Engineer: The target is a TusA family sulfurtransferase from Acetobacteraceae: MLKSMSDQPDQQLDIRSETCPMTFVRTRLKLDRMAKGELLEVLYAGEEPARNLPKTATEQGHAVILHEEGRLIIRKG

The starting nanobody, numbered sequentially along its chain, is: DVQLVESGGGLVQPGGSLRLSCAASGRTFSIVFMGWFRQAPGKEREFIGAIDWDGTTTYYALSEYGRFTISRDNSKNTLYLQMNSLRPEDTAVYYCAAIDLIDEETEELKMYWGQGTLVTVSS

Predicted structure:
Amino acid sequence: MLKSMSDQPDQQLDIRSETCPMTFVRTRLKLDRMAKGELLEVLYAGEEPARNLPKTATEQGHAVILHEEGRLIIRKG
Amino acid sequence: DVQLVESGGGLVQPGGSLRLSCAASGRTFSIVFMGWFRQAPGKEREFIGAIDWDGTTTYYALSEYGRFTISRDNSKNTLYLQMNSLRPEDTAVYYCAAIDLIDEETEELKMYWGQGTLVTVSS
Repeated sequence: MLKSMSDQPDQQLDIRSETCPMTFVRTRLKLDRMAKGELLEVLYAGEEPARNLPKTATEQGHAVILHEEGRLIIRKG
Repeated sequence: DVQLVESGGGLVQPGGSLRLSCAASGRTFSIVFMGWFRQAPGKEREFIGAIDWDGTTTYYALSEYGRFTISRDNSKNTLYLQMNSLRPEDTAVYYCAAIDLIDEETEELKMYWGQGTLVTVSS
């Protein structure tokens, strides 16, 4: 895969079957328990998580490294 | 065992405002989020918004932008929903919900619900 080094996340979270607010809650809880610099891959479904997860992660001091349809990689800040 | 009690519902005229409260009691120290939902007659329960435990991040359903405000009093474990510019379509039973982290190692969550408070918007 072309993004192998940046796509080797330390933690993975699949929330494709979740609806709000569980999409936000599970992502926030996973990030809270991660060490600074670790990468979290999030698999999600729907327009709402696509818009809100990057926003809330950024507001909480994390970095969105990759955002494709249905997939985020977030670096713990 | 978390218990949630909503209050503040009632009859209000269109264009009016109403503030709902939700008091949490019991084992509240592991609650990580609190939020509001509503259910209108004949419809599915709809998420309104939520706030994290420390009260710094609010999260709203896209459809409710601008009219509703969620806030929290951490010292009282009380969640608020301020509703402005109310319309007849806001008529619903409003539910408070809390999300409890019941096992930190497994990240197991449990959702608690209040019994609801009725808001009727009508002339």

Analyst: All structures and effects of swaps here are computed predictions, not measurements.

Engineer: The first round is Glu104Asp in the binder's CDR3, where the glutamate has a backbone hydrogen bond with target Arg33. What happens?

Analyst: Predicted affinity is about the same. Aspartate keeps that bond and adds a salt bridge to Arg33, without evident benefit. The starting design remains the parent, which changes only when a swap improves on it.

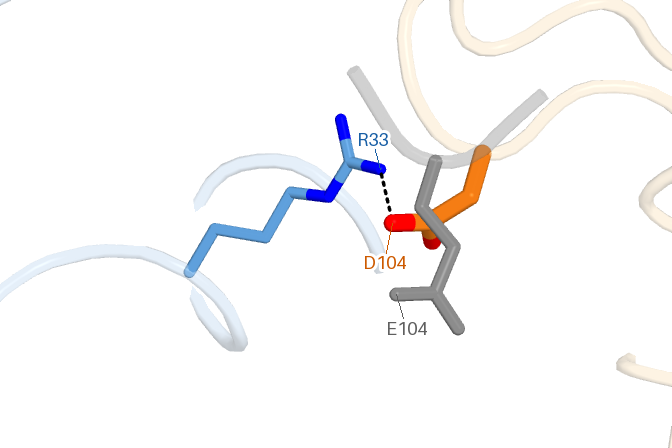
Glu104Asp beside target Arg33, with the old side chain gray, the new one orange and target residues blue. Throughout, dashed lines are the polar contacts of just the one model drawn; the text goes by what most predictions agree on, which may be fewer bonds.

Engineer: And Leu109Ile? This CDR3 leucine rests against target Met22, Arg26 and Leu29.

Analyst: It comes out level. Isoleucine retains only Met22, while binder Glu107 picks up Leu29, perhaps compensating.

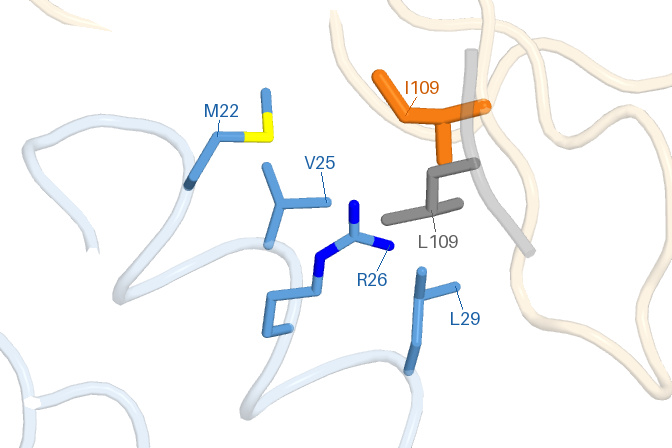
Leu109Ile with target Met22, Val25, Arg26 and Leu29.

Engineer: What about Glu105Tyr, at a CDR3 residue that grazes target Arg33?

Analyst: The prediction hardly moves. Tyrosine finds no lasting partner, though binder Tyr59 gains contact with target Cys20.

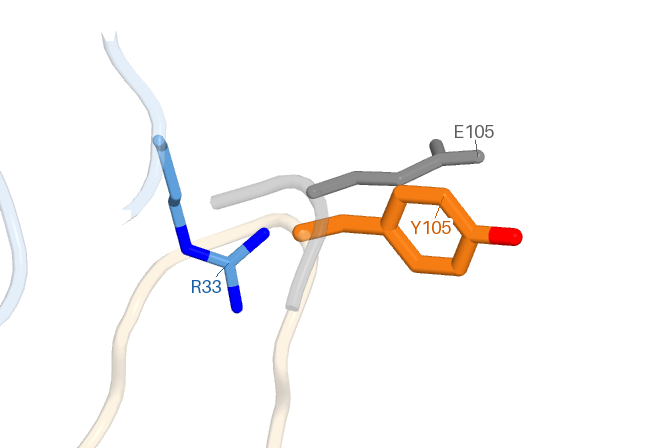
Glu105Tyr with target Arg33.

Engineer: Leu109Asp returns to the leucine against target Met22, Arg26 and Leu29. How does it fare?

Analyst: It is predicted to bind worse. Aspartate forms a salt bridge with Arg26 but gives up the packing. Since isoleucine is tolerated, nonpolar bulk probably matters more here than a charge pair.

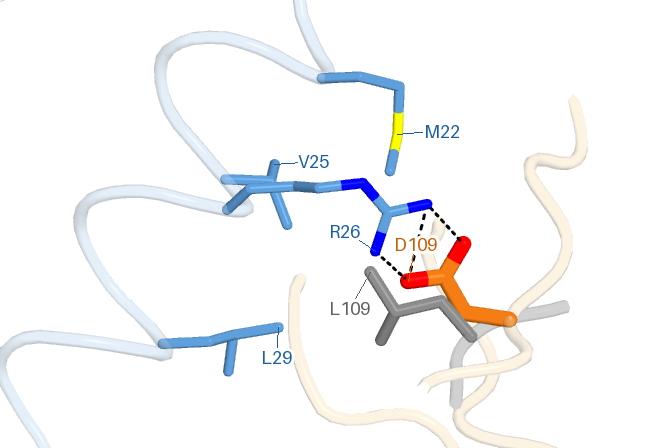
Leu109Asp with target Met22, Val25, Arg26 and Leu29.

Engineer: What does Glu104Pro do at the backbone hydrogen bond to target Arg33?

Analyst: It ties with the parent in the prediction. The bond survives, suggesting it doesn't depend on the acidic side chain.

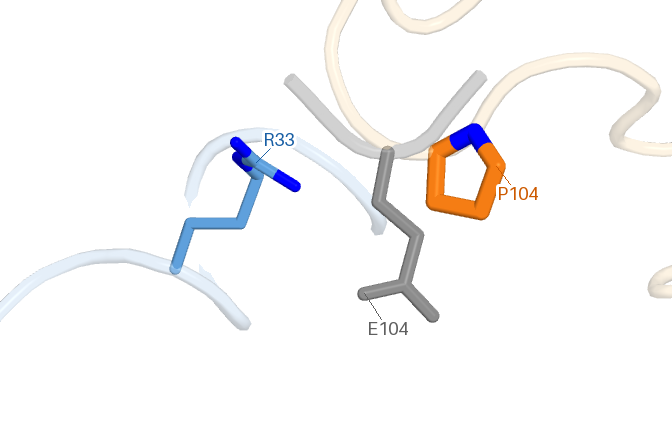
Glu104Pro beside target Arg33.

Engineer: In CDR1, Phe33 lies against target Phe24 and Val25. What about Phe33Lys?

Analyst: Predicted affinity is far lower, and the binder cannot be placed reliably on the target. Putting a charge in place of a ring on this hydrophobic patch is likely costly.

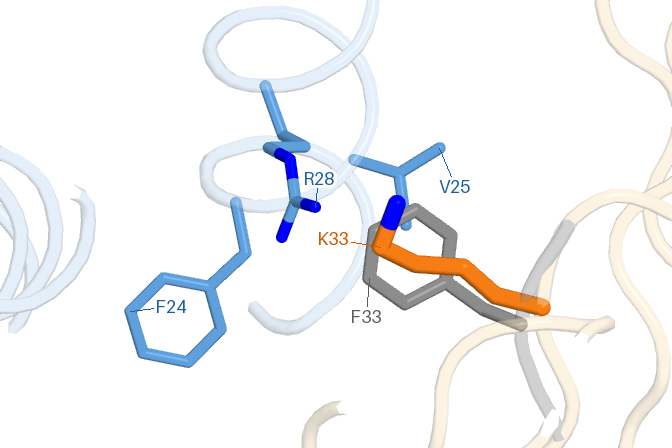
Phe33Lys with target Phe24, Val25 and Arg28.

Engineer: Met111 in CDR3 has no consistent contact with the target. How does Met111Tyr do?

Analyst: Expected binding is essentially unchanged. The ring meets target Met22, binder Thr57 hydrogen-bonds to target Gln60, and binder Tyr59 reaches target Pro21. Extra contacts don't necessarily improve a design.

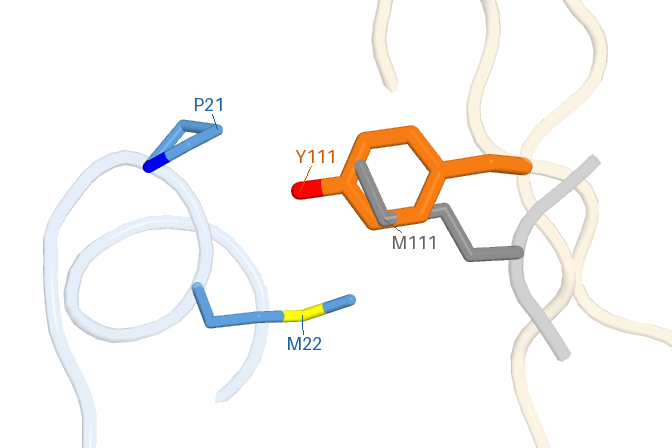
Met111Tyr with target Pro21 and Met22.

Engineer: And Met111Asp, at that same unengaged methionine?

Analyst: It comes out far behind in the prediction, with no trustworthy binding arrangement. As tyrosine is accepted, the loop may need a large, uncharged residue here, though contacts can't establish that.

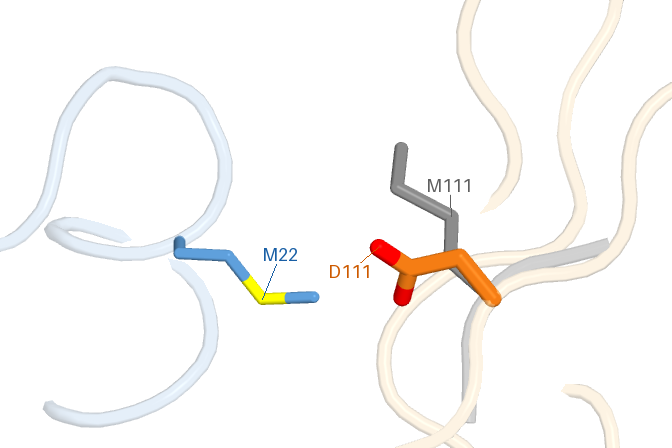
Met111Asp laid onto the parent's pose, with target Met22.

Engineer: Ile31 in CDR1 also lacks a regular target partner. What does Ile31Arg bring?

Analyst: It is predicted to bind better and becomes the parent. Arginine touches target Leu29 and forms a salt bridge with target Asp32, so its reach and charge probably suit this helix. Binder Phe33 and Trp53 also settle against Leu29 as Leu109 leaves it, and Trp53 meets target Arg28.

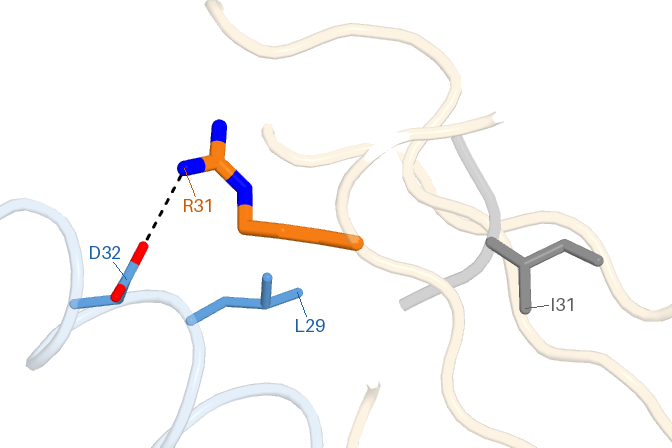
Ile31Arg with target Leu29 and Asp32, the old binder laid onto the new pose.

Engineer: In this parent, CDR2's Thr57 contacts target Phe24, Thr56 and Gln60, hydrogen-bonding to Gln60. What about Thr57Asp?

Analyst: Predicted affinity is lower. Aspartate trades those contacts for a salt bridge to target Arg28, and binder Arg31, Trp53 and Leu62 each lose some packing. The charge pair apparently can't replace the fit against Thr56 and Gln60.

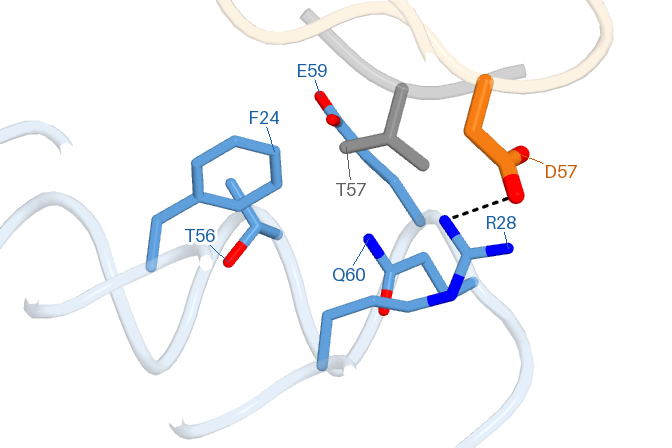
Thr57Asp with target Phe24, Arg28, Thr56, Glu59 and Gln60.

Engineer: Asp100Val changes a CDR3 residue with no persistent target contact. Does it matter?

Analyst: It comes out ahead in the prediction and is carried forward with Arg31. Valine doesn't engage the target either, and binder Met111 loses a contact it had acquired with target Met22. The contacts don't explain the gain; an effect on loop shape is one possibility.

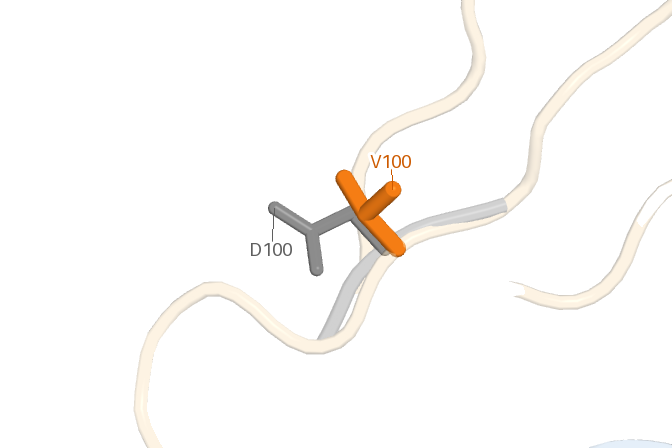
Asp100Val, with no target residue near enough to draw.

Engineer: What about Arg31Asn, replacing the arginine that reaches target Leu29 and Asp32?

Analyst: That one is predicted to bind worse. Asparagine holds neither partner, although binder Asp52 gains packing against target Arg28. Like the original isoleucine, it is shorter and uncharged, which supports a role for the salt bridge.

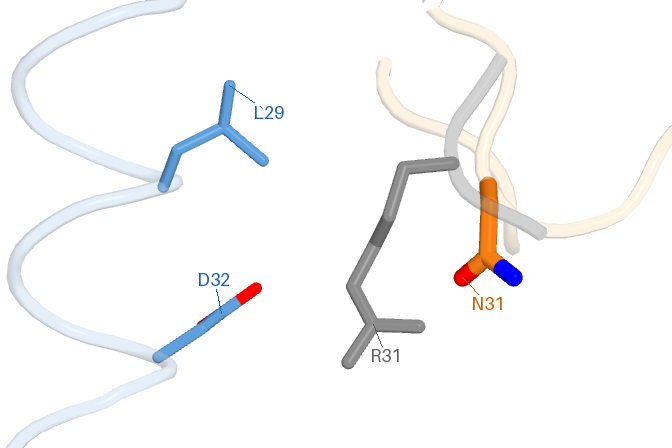
Arg31Asn with target Leu29 and Asp32.

Engineer: Thr57Ser revisits the threonine against target Phe24, Thr56 and Gln60. What follows?

Analyst: Predicted affinity is far higher, making this the new parent. Serine keeps Thr56 and the Gln60 hydrogen bond, leaves Phe24 and adds target Glu59. Binder Ala50 and Asp52 now meet Phe24, and binder Phe47 reaches target Glu48, while Arg31, Tyr59 and Glu107 lose contacts with target Leu29, Cys20 and Lys30, respectively. Dropping the methyl while keeping the hydroxyl may let CDR2 sit closer.

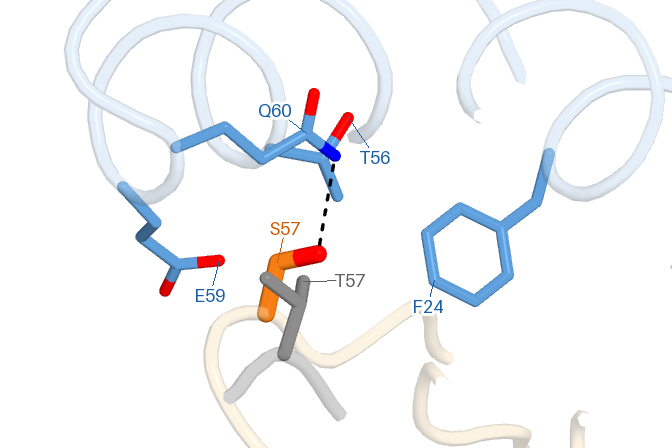
Thr57Ser with target Phe24, Thr56, Glu59 and Gln60.

Engineer: Glu104 now has both a backbone hydrogen bond and a salt bridge with target Arg33. How does Glu104Val compare?

Analyst: The prediction is about even. Valine only brushes Arg33, and binder Leu109 regains target Met22. Position 104 seems to contribute little.

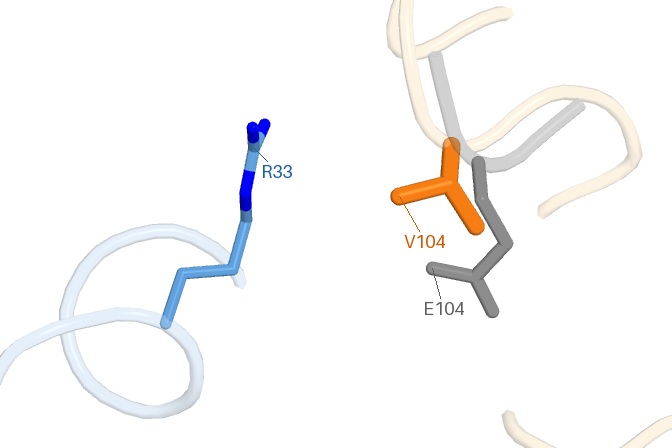
Glu104Val beside target Arg33.

Engineer: And Glu107Asp? This CDR3 glutamate lies along target Arg33, pairs with its charge, and has a backbone hydrogen bond with target Arg26.

Analyst: Modelled affinity holds steady. Aspartate preserves both polar links, which may be enough, but loses the packing. Binder Leu109 gains target Met22, while Phe47 loses target Glu48 and Glu104 its hydrogen bond to Arg33.

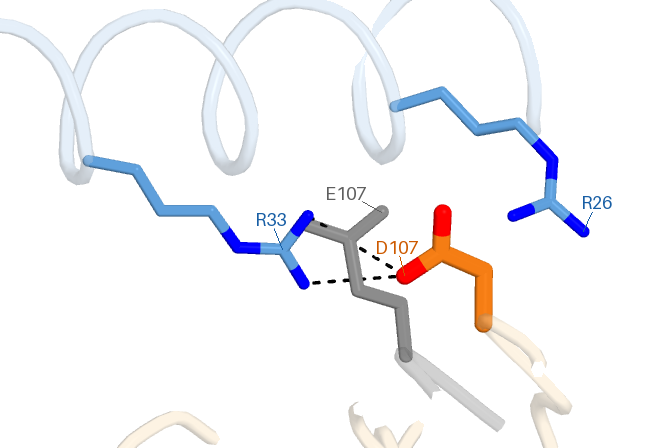
Glu107Asp with target Arg26 and Arg33.

Engineer: Ala50 in CDR2 touches target Phe24. What happens with Ala50Arg?

Analyst: It falls far behind in the prediction. Arginine keeps Phe24 and hydrogen-bonds to target Asn52 and Thr56. Despite further gains elsewhere, binder Phe47, Asp52 and Trp53 lose packing against target Glu48, Arg28 and Asp32, respectively. The long side chain probably crowds a close fit.

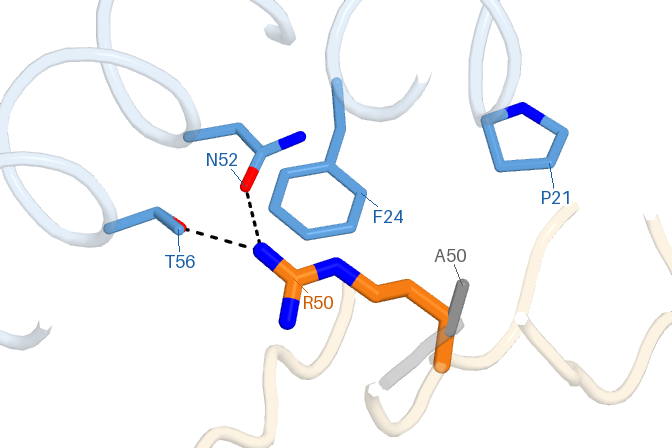
Ala50Arg with target Pro21, Phe24, Asn52 and Thr56.

Engineer: Its neighbor Ile51 just skims target Phe24. What about Ile51Leu?

Analyst: It is predicted to bind far worse. Leucine skims Phe24 too, so direct contact doesn't explain it. Binder Phe47, Asp52 and Tyr59 lose packing against target Glu48, Arg28 and Pro49, respectively, hinting that isoleucine supports the shape of CDR2.

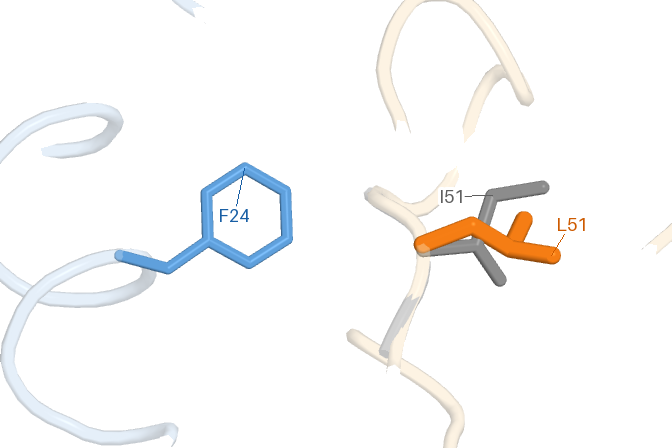
Ile51Leu with target Phe24.

Engineer: How about Glu105Asp, where the glutamate has no stable hold on the target?

Analyst: There is no appreciable predicted difference. Aspartate makes marginal contact with target Arg33, consistent with a peripheral position.

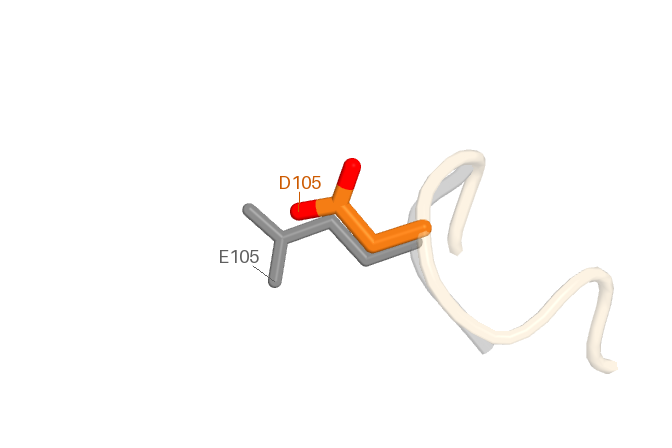
Glu105Asp, with no target residue near enough to draw.

Engineer: Tyr59 in CDR2 hydrogen-bonds to target Thr23 and nestles among target Phe24, Glu48, Pro49, Asn52, Leu53 and Thr56. What does Tyr59Phe do?

Analyst: It comes out behind in the prediction. The Thr23 bond disappears, and the ring gains target Cys20 but loses Pro49 and Leu53. Binder Phe47 also leaves Glu48, while Arg31 regains target Leu29. The hydroxyl likely helps position the ring.

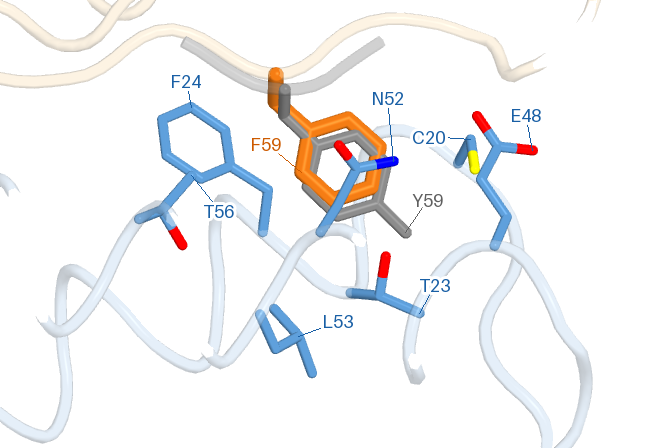
Tyr59Phe with target Cys20, Thr23, Phe24, Glu48, Asn52, Leu53 and Thr56.

Engineer: Which design is best overall?

Analyst: Ile31Arg+Thr57Ser+Asp100Val, which has a confidently modelled interface and is predicted to bind far better than the start. Its sequence is: DVQLVESGGGLVQPGGSLRLSCAASGRTFSRVFMGWFRQAPGKEREFIGAIDWDGTSTYYALSEYGRFTISRDNSKNTLYLQMNSLRPEDTAVYYCAAIVLIDEETEELKMYWGQGTLVTVSS

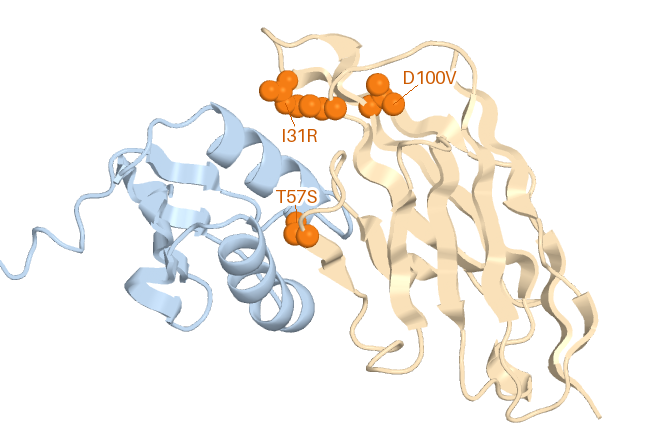
The final complex, with the target pale blue, the binder pale orange and the side chains from Ile31Arg+Thr57Ser+Asp100Val as orange spheres.

Engineer: So what does this target want from a binder?

Analyst: The predictions favor nonpolar cover for the target helix bearing Met22, Phe24, Val25 and Leu29, with an aromatic ring at binder position 33 and leucine or isoleucine at 109. Charge pairs border that patch: binder Arg31 with target Asp32, and an acid at 107 with target Arg33. Binder Asp52 and Asp54 pair with target Arg28, and framework Phe37 and Phe47 cover target Pro21, though no swap tests these.

In CDR2 they favor a close fit: a small Ala50, isoleucine at 51, serine at 57 against target Gln60, and Tyr59 with its hydroxyl for target Thr23. In CDR3, valine is preferred to aspartate at 100 for unclear reasons, while 104 and 105 accept every swap tried.

The changes to avoid are lysine at 33, aspartate at 57, 109 or 111, arginine's bulk at 50, asparagine at 31, and even the conservative Ile51Leu and Tyr59Phe. Here, a new salt bridge or hydrogen bond tends not to repay the loss of well-fitted packing.